Student: What are we starting from?

Tutor: The target is an archaeal acetyltransferase: MPIFEFEGRVPKLSESCYIFENATIIGRVTIGENVWVGPGAVIRGDYGEIIIGNGTAVEDNCVIHARPGERTIIGENVTLGHSCVIHTAQISDYAVIGMKSVVTDFTKVGKWAVVAEGSVVKKGQTVNEDTIVGGVPAKEITRVNDDFKSQWTDYKKNYQSFCVRYKNNLKEKK

The starting design is a 65-residue minibinder: MIFNKEEAKDYLLQIIKDNGYDESEMEVYVIPFDDGISAFVVVAVGKDSFTFSKKNGLYKLIDHR

Folding the sequences together gives this model.
């Protein structure tokens, strides 16, 4: 299990979270309840701090880091899509970070904001709540409506259910 | 309003024509689900945006701004 203390900084992981065997967690990292951390994810709080709220999914191969002395704060029920990179960012509850996107230093992503796949939220950028942004650099495209929220909320429950399902039903074949 | 892929294209092209937009300015953004058959597809052209809920090759228009 690659969970590491670094220079007295020890990860604090809730018992209800599920962390895949090849995910790497280092140092000052706090992970809340019912968080699913997928294969190959790297969450590194060596000199910076990482905080991940309840019910958030950290999908496979995500990279989460923070500058020295700074924090990456990820709220509750956030979707961090496959292979996204989160670096010194504040991401509010229910946000959707699309696969392969980059959310970098000193950004703020609002509640229910959606970052389309492959986008770059550039240094210092604010993504307003309830907006959909996309592109490199990301720009506001449109707003999130209730139908979107309803469908995505049902989808988030799949990843939230994985904490129990993976714990109980994953078998290595070797 | 539920479209197949070709019907959705025709709908957007008519909007482009009716508003005098340039078809080359159309941008498509995707927010996929992990099931491989579902996504939100956001199309932006001129001052309009269209959000489709795509499932099984069918596009339901859920927002137009």
């Amino acid at each position: 299990m690659p969970i590491f203390e670094f220079e007295g900084r020890v990860p604090k992981l809730s018992e209800s979270c599920y962390i895949f065997e090849n995910a790497t967690i280092i140092g000052r990292v706090t992970i809340g309840e019912n968080v699913w951390v997928g294969p190959g994810a790297v969450i590194r709080g060596d000199y910076g701090e990482i905080i991940i709220g309840n019910g958030t999914a950290v999908e496979d191969n995500c990279v989460i880091h923070a500058r020295p002395g700074e924090r990456t704060i990820i709220g509750e029920n956030v979707t961090l899509g496959h292979s996204c990179v989160i670096h010194t960012a504040q991401i509010s509850d229910y946000a959707v970070i699309g696969m392969k996107s980059v959310v970098t230093d000193f950004t703020k992503v609002g509640k229910w904001a959606v970052v389309a796949e492959g986008s770059v939220v550039k240094k210092g950028q604010t993504v307003n709540e309830d907006t959909i942004v996309g592109g490199v650099p990301a720009k506001e495209i449109t707003r999130v409506n209730d139908d979107f929220k309803s469908q995505w909320t049902d989808y988030k429950k799949n990843y939230q259910s994985f904490c129990v399902r993976y714990k109980n039903n994953l078998k290595e074949k070797k | 309003m539920i479209f197949n892929k070709e019907e959705a294209k025709d709908y957007l092209l008519q909007i482009i024509k009716d508003n005098g937009y340039d078809e080359s300015e159309m941008e498509v953004y995707v927010i996929p689900f992990d099931d491989g058959i579902s996504a939100f597809v956001v199309v932006a052209v001129g001052k309009d945006s269209f959000t489709f809920s795509k499932k099984n090759g069918l596009y339901k228009l859920i927002d137009h701004r």

Every structure and binding effect here is computed, not measured.

Student: How does the binder sit?

Tutor: Its first strand runs across the target, with a backbone hydrogen bond from Val30 to target Glu117 and a salt bridge from Glu27 to target Lys139. The following loop reaches the target's His82, Tyr155 and Tyr159. The other strands face a stretch from target Ile132 to the helix carrying Phe148, Gln151 and Trp152.

Student: Binder Tyr29, in the first strand, packs against target Ala116, Gly134 and Ile141. What does Y29I do to affinity?

Tutor: It lowers predicted affinity sharply, leaving no reliable pose. Alanine and glycine offer a shallow surface that a flat ring can cover, and branched isoleucine probably cannot match that fit.

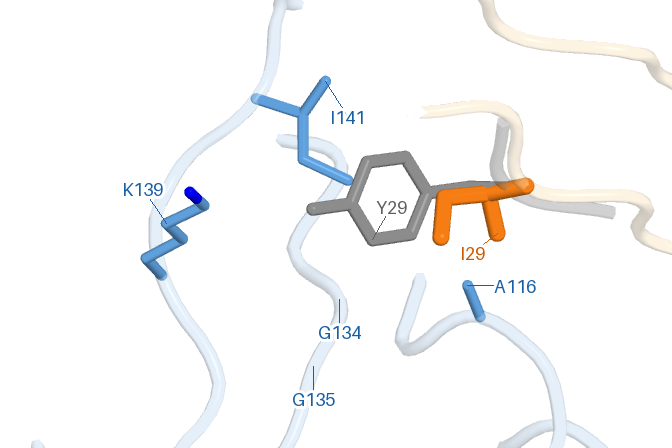
Y29I overlaid on the earlier pose near target Ala116, Gly134 and Ile141, with the old side chain gray, the new one orange and target residues blue. Only one of the repeated predictions is pictured each time, with dashes for its possible hydrogen bonds; the discussion ignores those that don't recur across predictions.

Student: Binder Phe40, in the second strand, rests on target Phe148, Gln151 and Trp152. Does F40Y weaken binding?

Tutor: Yes, predicted binding falls steeply, and no convincing complex forms. Tyrosine adds only a hydroxyl, so this largely aromatic patch may lack room or a partner for a polar tip.

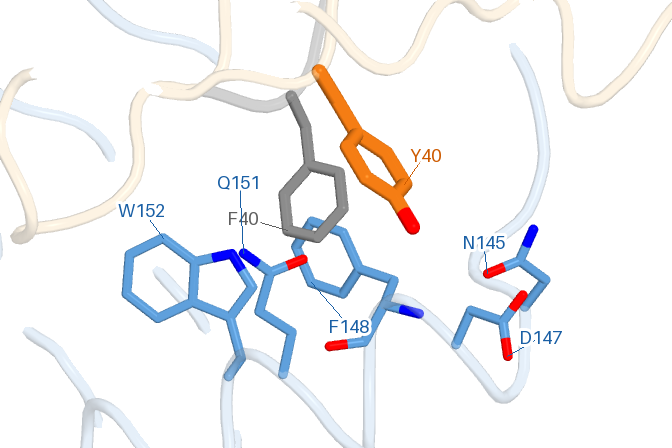
F40Y beside target Phe148, Gln151 and Trp152.

Student: Give me a call on F40Q, replacing the same ring on that helix: keep, cut, or indifferent?

Tutor: Cut; modelled binding is far worse, with no dependable placement. Glutamine trades the ring for a flexible amide, which presumably packs poorly against the target's aromatics.

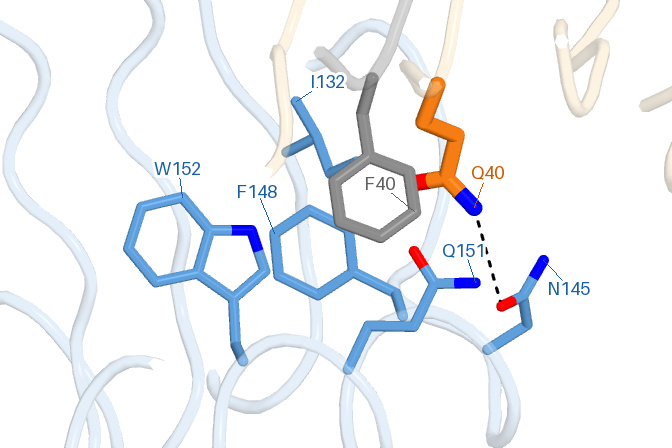
F40Q near target Ile132, Phe148, Gln151 and Trp152.

Student: Binder Ile37 sits in a loop with no steady target contact. Characterise the outcome of I37N.

Tutor: Improved binding is predicted, so I37N becomes the running best. Asn37 makes no steady contact either, so the interface doesn't explain the gain. Asparagine often suits turns and exposed sites, and might help the loop hold its shape.

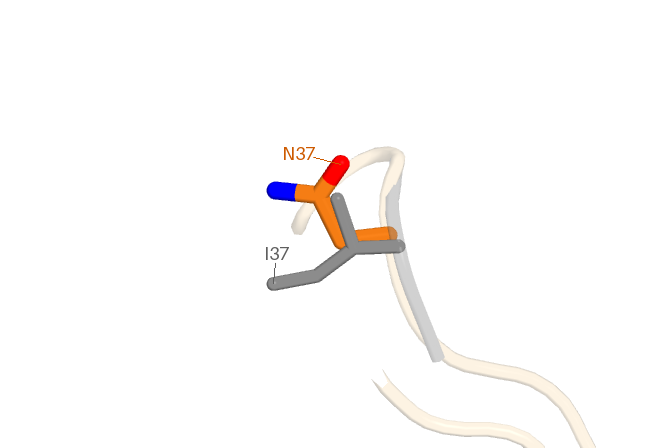
I37N, with no target residue close enough to draw.

Student: With Asn37 in place, Phe40 still meets target Phe148, Gln151 and Trp152. Indicate whether F40Q now raises, lowers, or preserves binding.

Tutor: It lowers predicted binding drastically, and again the pose is uncertain. The altered loop evidently cannot make up for losing the ring.

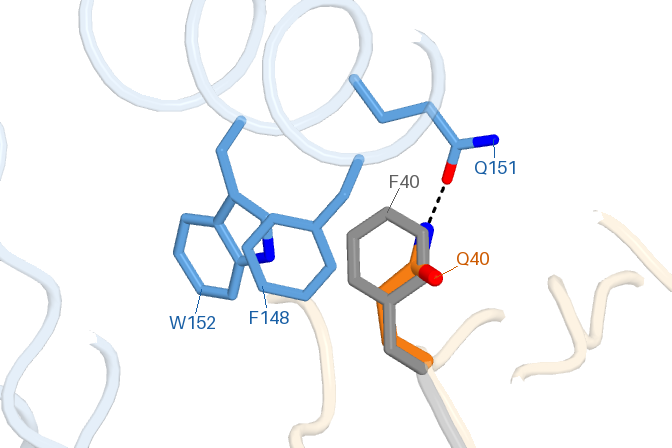
F40Q beside target Phe148, Gln151 and Trp152.

Student: Binder Phe33, in the loop, lies against target Trp152 and Tyr155. What does F33Y do to affinity?

Tutor: It lowers computed affinity. Tyr33 touches the same residues, but neighbouring Asp34 loses its packing and backbone hydrogen bond with target Tyr155. Accommodating the hydroxyl may nudge the loop out of position.

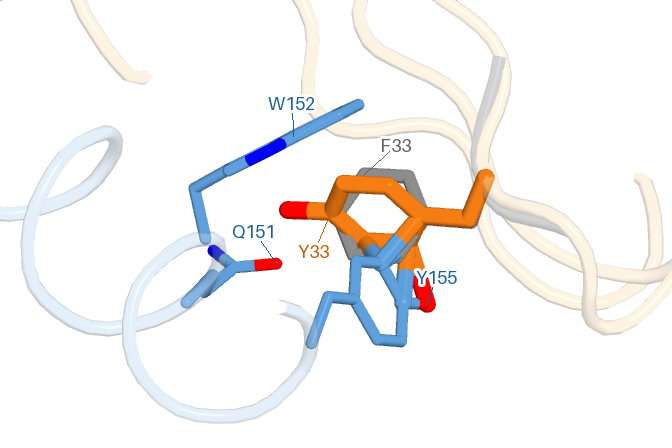
F33Y near target Gln151, Trp152 and Tyr155.

Student: Binder Ile62, in the fourth strand, packs against target Asp147 and Phe148, and its backbone hydrogen-bonds to Asn145. Does I62L weaken binding?

Tutor: Yes, the prediction is weaker. Leu62 keeps the hydrogen bond and the Asp147 contact but loses Phe148. Leucine branches farther from the backbone, so shape seems to matter even at equal size.

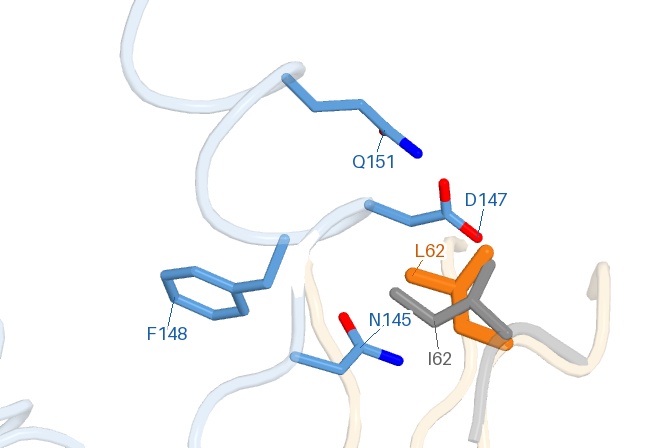
I62L beside target Asn145, Asp147 and Phe148.

Student: Binder Val42, in the second strand, touches target Ile132. Keep, cut, or indifferent on V42K?

Tutor: Cut; predicted binding is much worse, and the binder finds no settled position. Lysine brings a charge to a nonpolar contact, where shedding its water is probably costly.

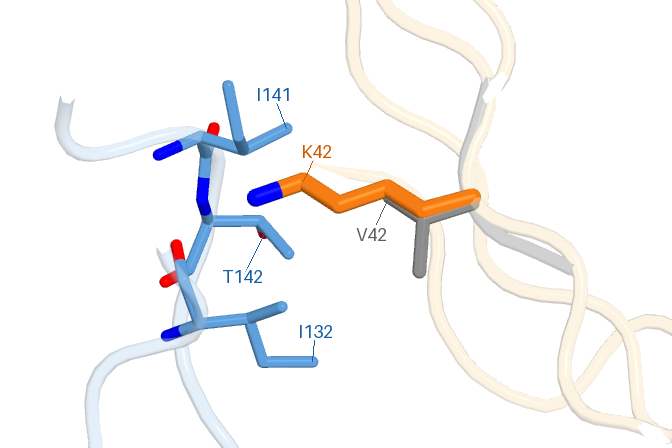
V42K overlaid on the earlier pose near target Ile132, Ile141 and Thr142.

Student: Back to Phe33, against target Trp152 and Tyr155. Characterise the outcome of F33L.

Tutor: Severely impaired binding is predicted. Leu33 still touches both rings, but binder Val42 loses target Ile132, and binder Arg65 stops packing against target Arg143. Perhaps the smaller, nonaromatic side chain lets the whole binder shift.

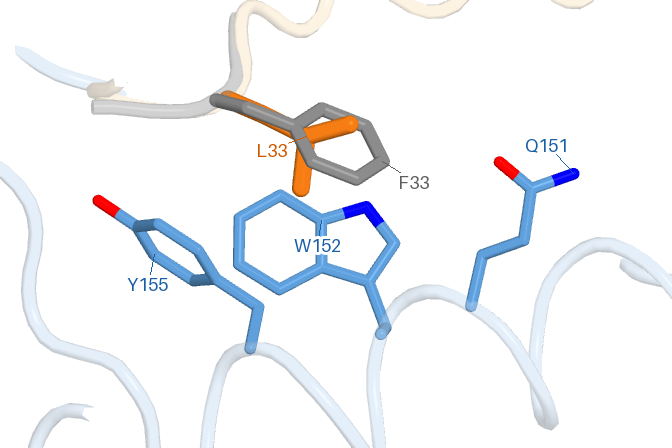
F33L near target Gln151, Trp152 and Tyr155.

Student: Tyr29 covers target Ala116, Gly134 and Ile141. Indicate whether Y29E raises, lowers, or preserves binding.

Tutor: It greatly lowers modelled binding, with no trustworthy pose. Glutamate puts a charge on a nonpolar surface, but since isoleucine also fares badly, the missing ring is the likelier common cause.

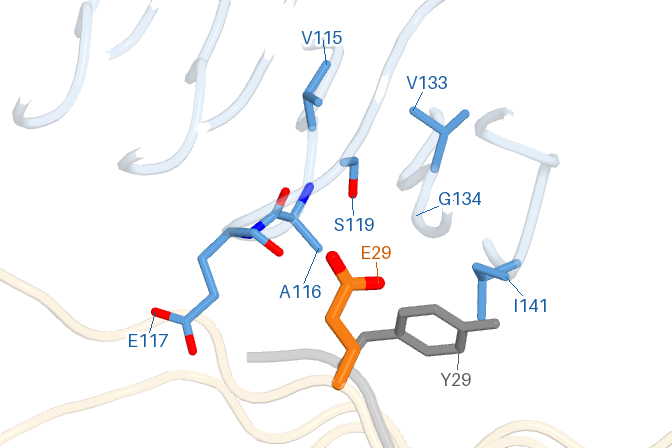
Y29E overlaid on the earlier pose near target Ala116, Glu117, Gly134 and Ile141.

Student: Binder Thr51, in the third strand, only grazes target Thr142 and Phe148. What does T51I do to affinity?

Tutor: It raises predicted affinity, making I37N/T51I the running best. Ile51 packs against target Thr142. Isoleucine keeps threonine's strand-friendly branching while adding nonpolar bulk, which plausibly fills a gap.

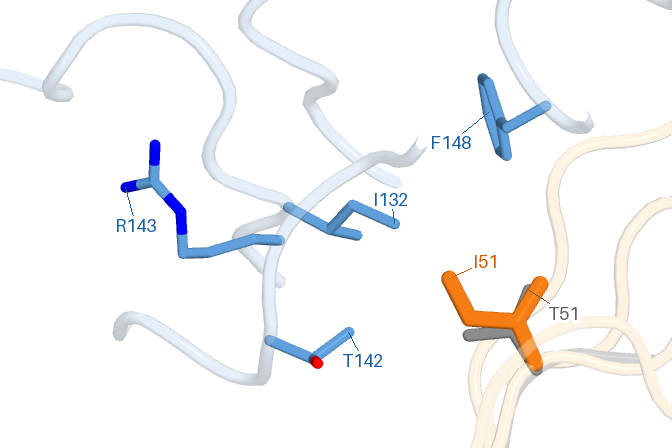
T51I near target Ile132, Thr142, Arg143 and Phe148.

Student: Binder Arg65, the last residue, lies close to target Arg143, another positive charge. Does R65K weaken binding?

Tutor: No, predicted binding looks unaffected, and the running best keeps arginine. Lys65 just brushes target Thr142 and Arg143. The charge is unchanged, so any repulsion probably persists.

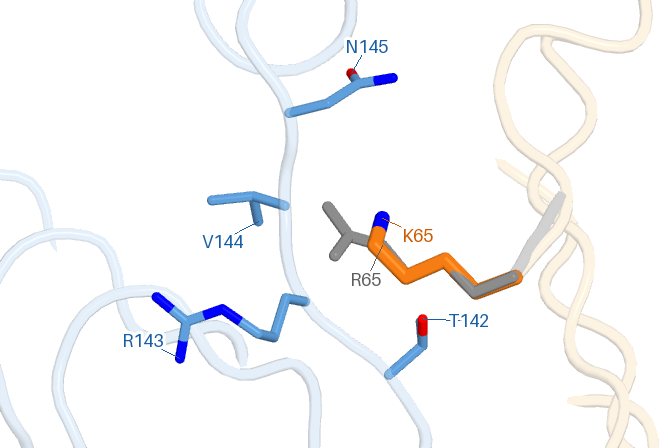
R65K beside target Thr142, Arg143 and Asn145.

Student: Binder Asp34, in the loop, hydrogen-bonds to target His82 and Tyr159, and through its backbone to Tyr155. It packs against these too, and sits near the like-charged Glu59. Your call on D34H?

Tutor: Indifferent; computed binding is flat, so aspartate stays. His34 packs against Glu59 and hydrogen-bonds to it, keeping the Tyr155 contacts and the His82 packing. It loses the His82 hydrogen bond and all contact with Tyr159. The gains and losses appear to cancel.

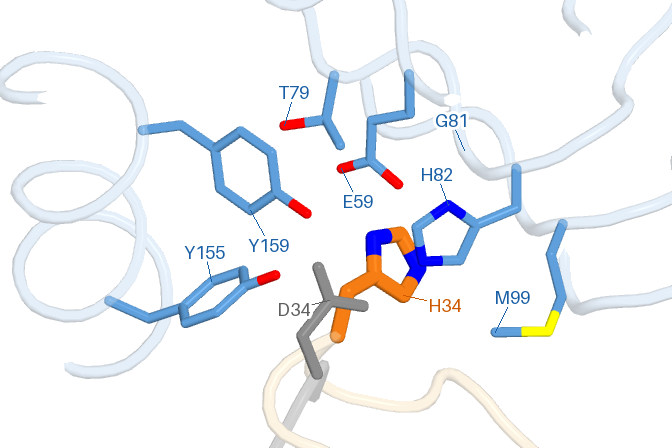
D34H among target Glu59, His82, Tyr155 and Tyr159.

Student: Ile62 holds target Asn145 by its backbone and packs against Asp147 and Phe148. Characterise the outcome of I62P.

Tutor: Binding is predicted to be heavily impaired, with no credible pose. Proline lacks a backbone amide hydrogen and fits strands poorly, so it probably distorts the segment that meets Asn145.

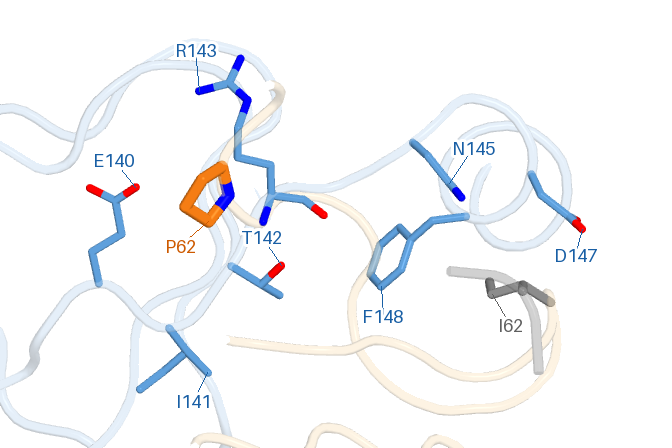
I62P overlaid on the earlier pose near target Asn145, Asp147 and Phe148.

Student: Return to Val42, against target Ile132. Indicate whether V42M raises, lowers, or preserves binding.

Tutor: It preserves predicted binding and isn't carried forward. Met42 still touches Ile132, while binder Ile31 picks up target Val96 and binder Ile51 picks up Phe148, without a net benefit. Since a long side chain fits here, lysine's problem is more likely its charge.

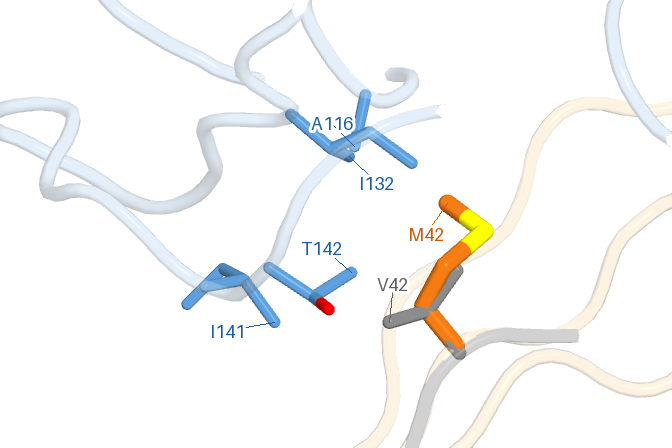
V42M near target Ala116, Ile132, Ile141 and Thr142.

Student: What does I62D do to affinity, replacing the isoleucine that meets target Asn145, Asp147 and Phe148?

Tutor: Expected affinity drops a long way, and no clear binding mode emerges. Aspartate removes nonpolar packing and brings a negative charge near target Asp147, and either could contribute.

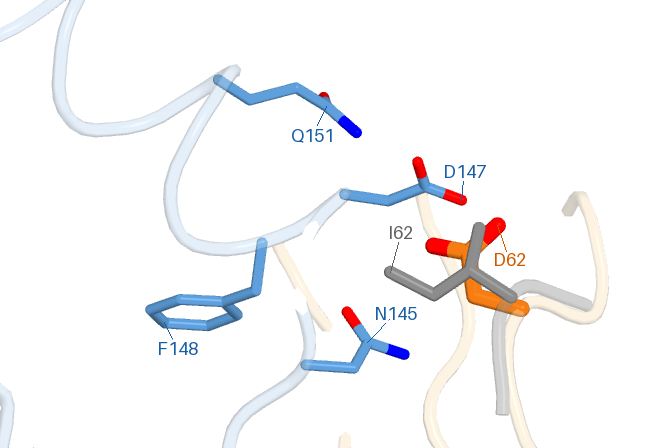
I62D beside target Asn145, Asp147 and Phe148.

Student: Asp34 has hydrogen bonds to target His82, Tyr155 and Tyr159. Does D34Y weaken binding?

Tutor: Yes, by a wide margin in the predictions. Tyr34 packs against Tyr155 and Tyr159, but the hydrogen bonds and the His82 contact disappear. Tyrosine seems too bulky for a polar site that accommodates aspartate or histidine.

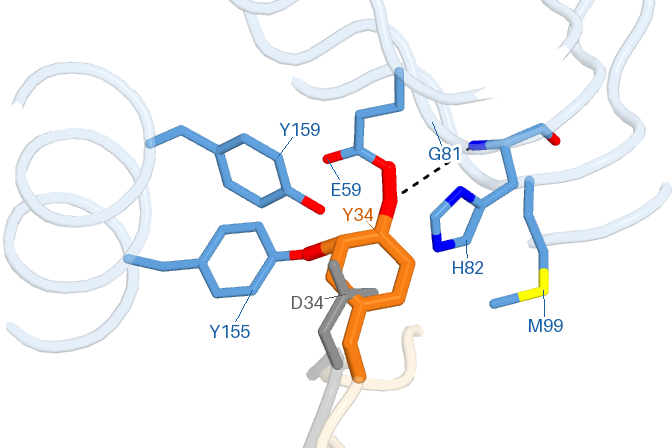
D34Y among target Glu59, His82, Tyr155 and Tyr159.

Student: Which design comes out best overall?

Tutor: I37N/T51I, with a confidently modelled interface and far better predicted binding than the start: MIFNKEEAKDYLLQIIKDNGYDESEMEVYVIPFDDGNSAFVVVAVGKDSFIFSKKNGLYKLIDHR

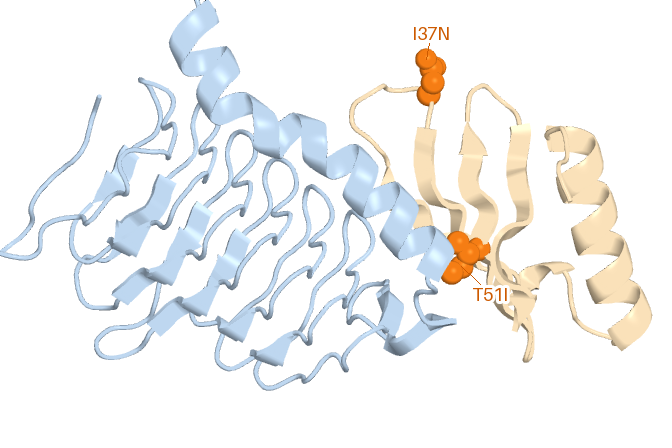
The final complex, with the target pale blue, the binder pale orange and the side chains changed by I37N/T51I as orange spheres.

Student: So what does this target want from a binder?

Tutor: The predictions favor aromatic rings fitted closely to its surface: binder Tyr29 over target Ala116, Gly134 and Ile141, Phe33 against Trp152 and Tyr155, and Phe40 against Phe148, Gln151 and Trp152. At binder positions 33 and 40, even an added hydroxyl costs predicted binding.

Around those rings, they favor isoleucine at binder position 62, reaching target Phe148, isoleucine at 51 against target Thr142, and nonpolar valine or methionine at 42 against target Ile132. Binder position 34 suits a compact hydrogen-bonding residue, aspartate or histidine. Asparagine is preferred to isoleucine at 37, away from the target, while 65 accepts arginine or lysine.

They argue against removing the rings, placing charges at binder positions 29, 42 or 62, putting leucine or proline at 62, and trading the hydrogen bonds at 34 for bulk.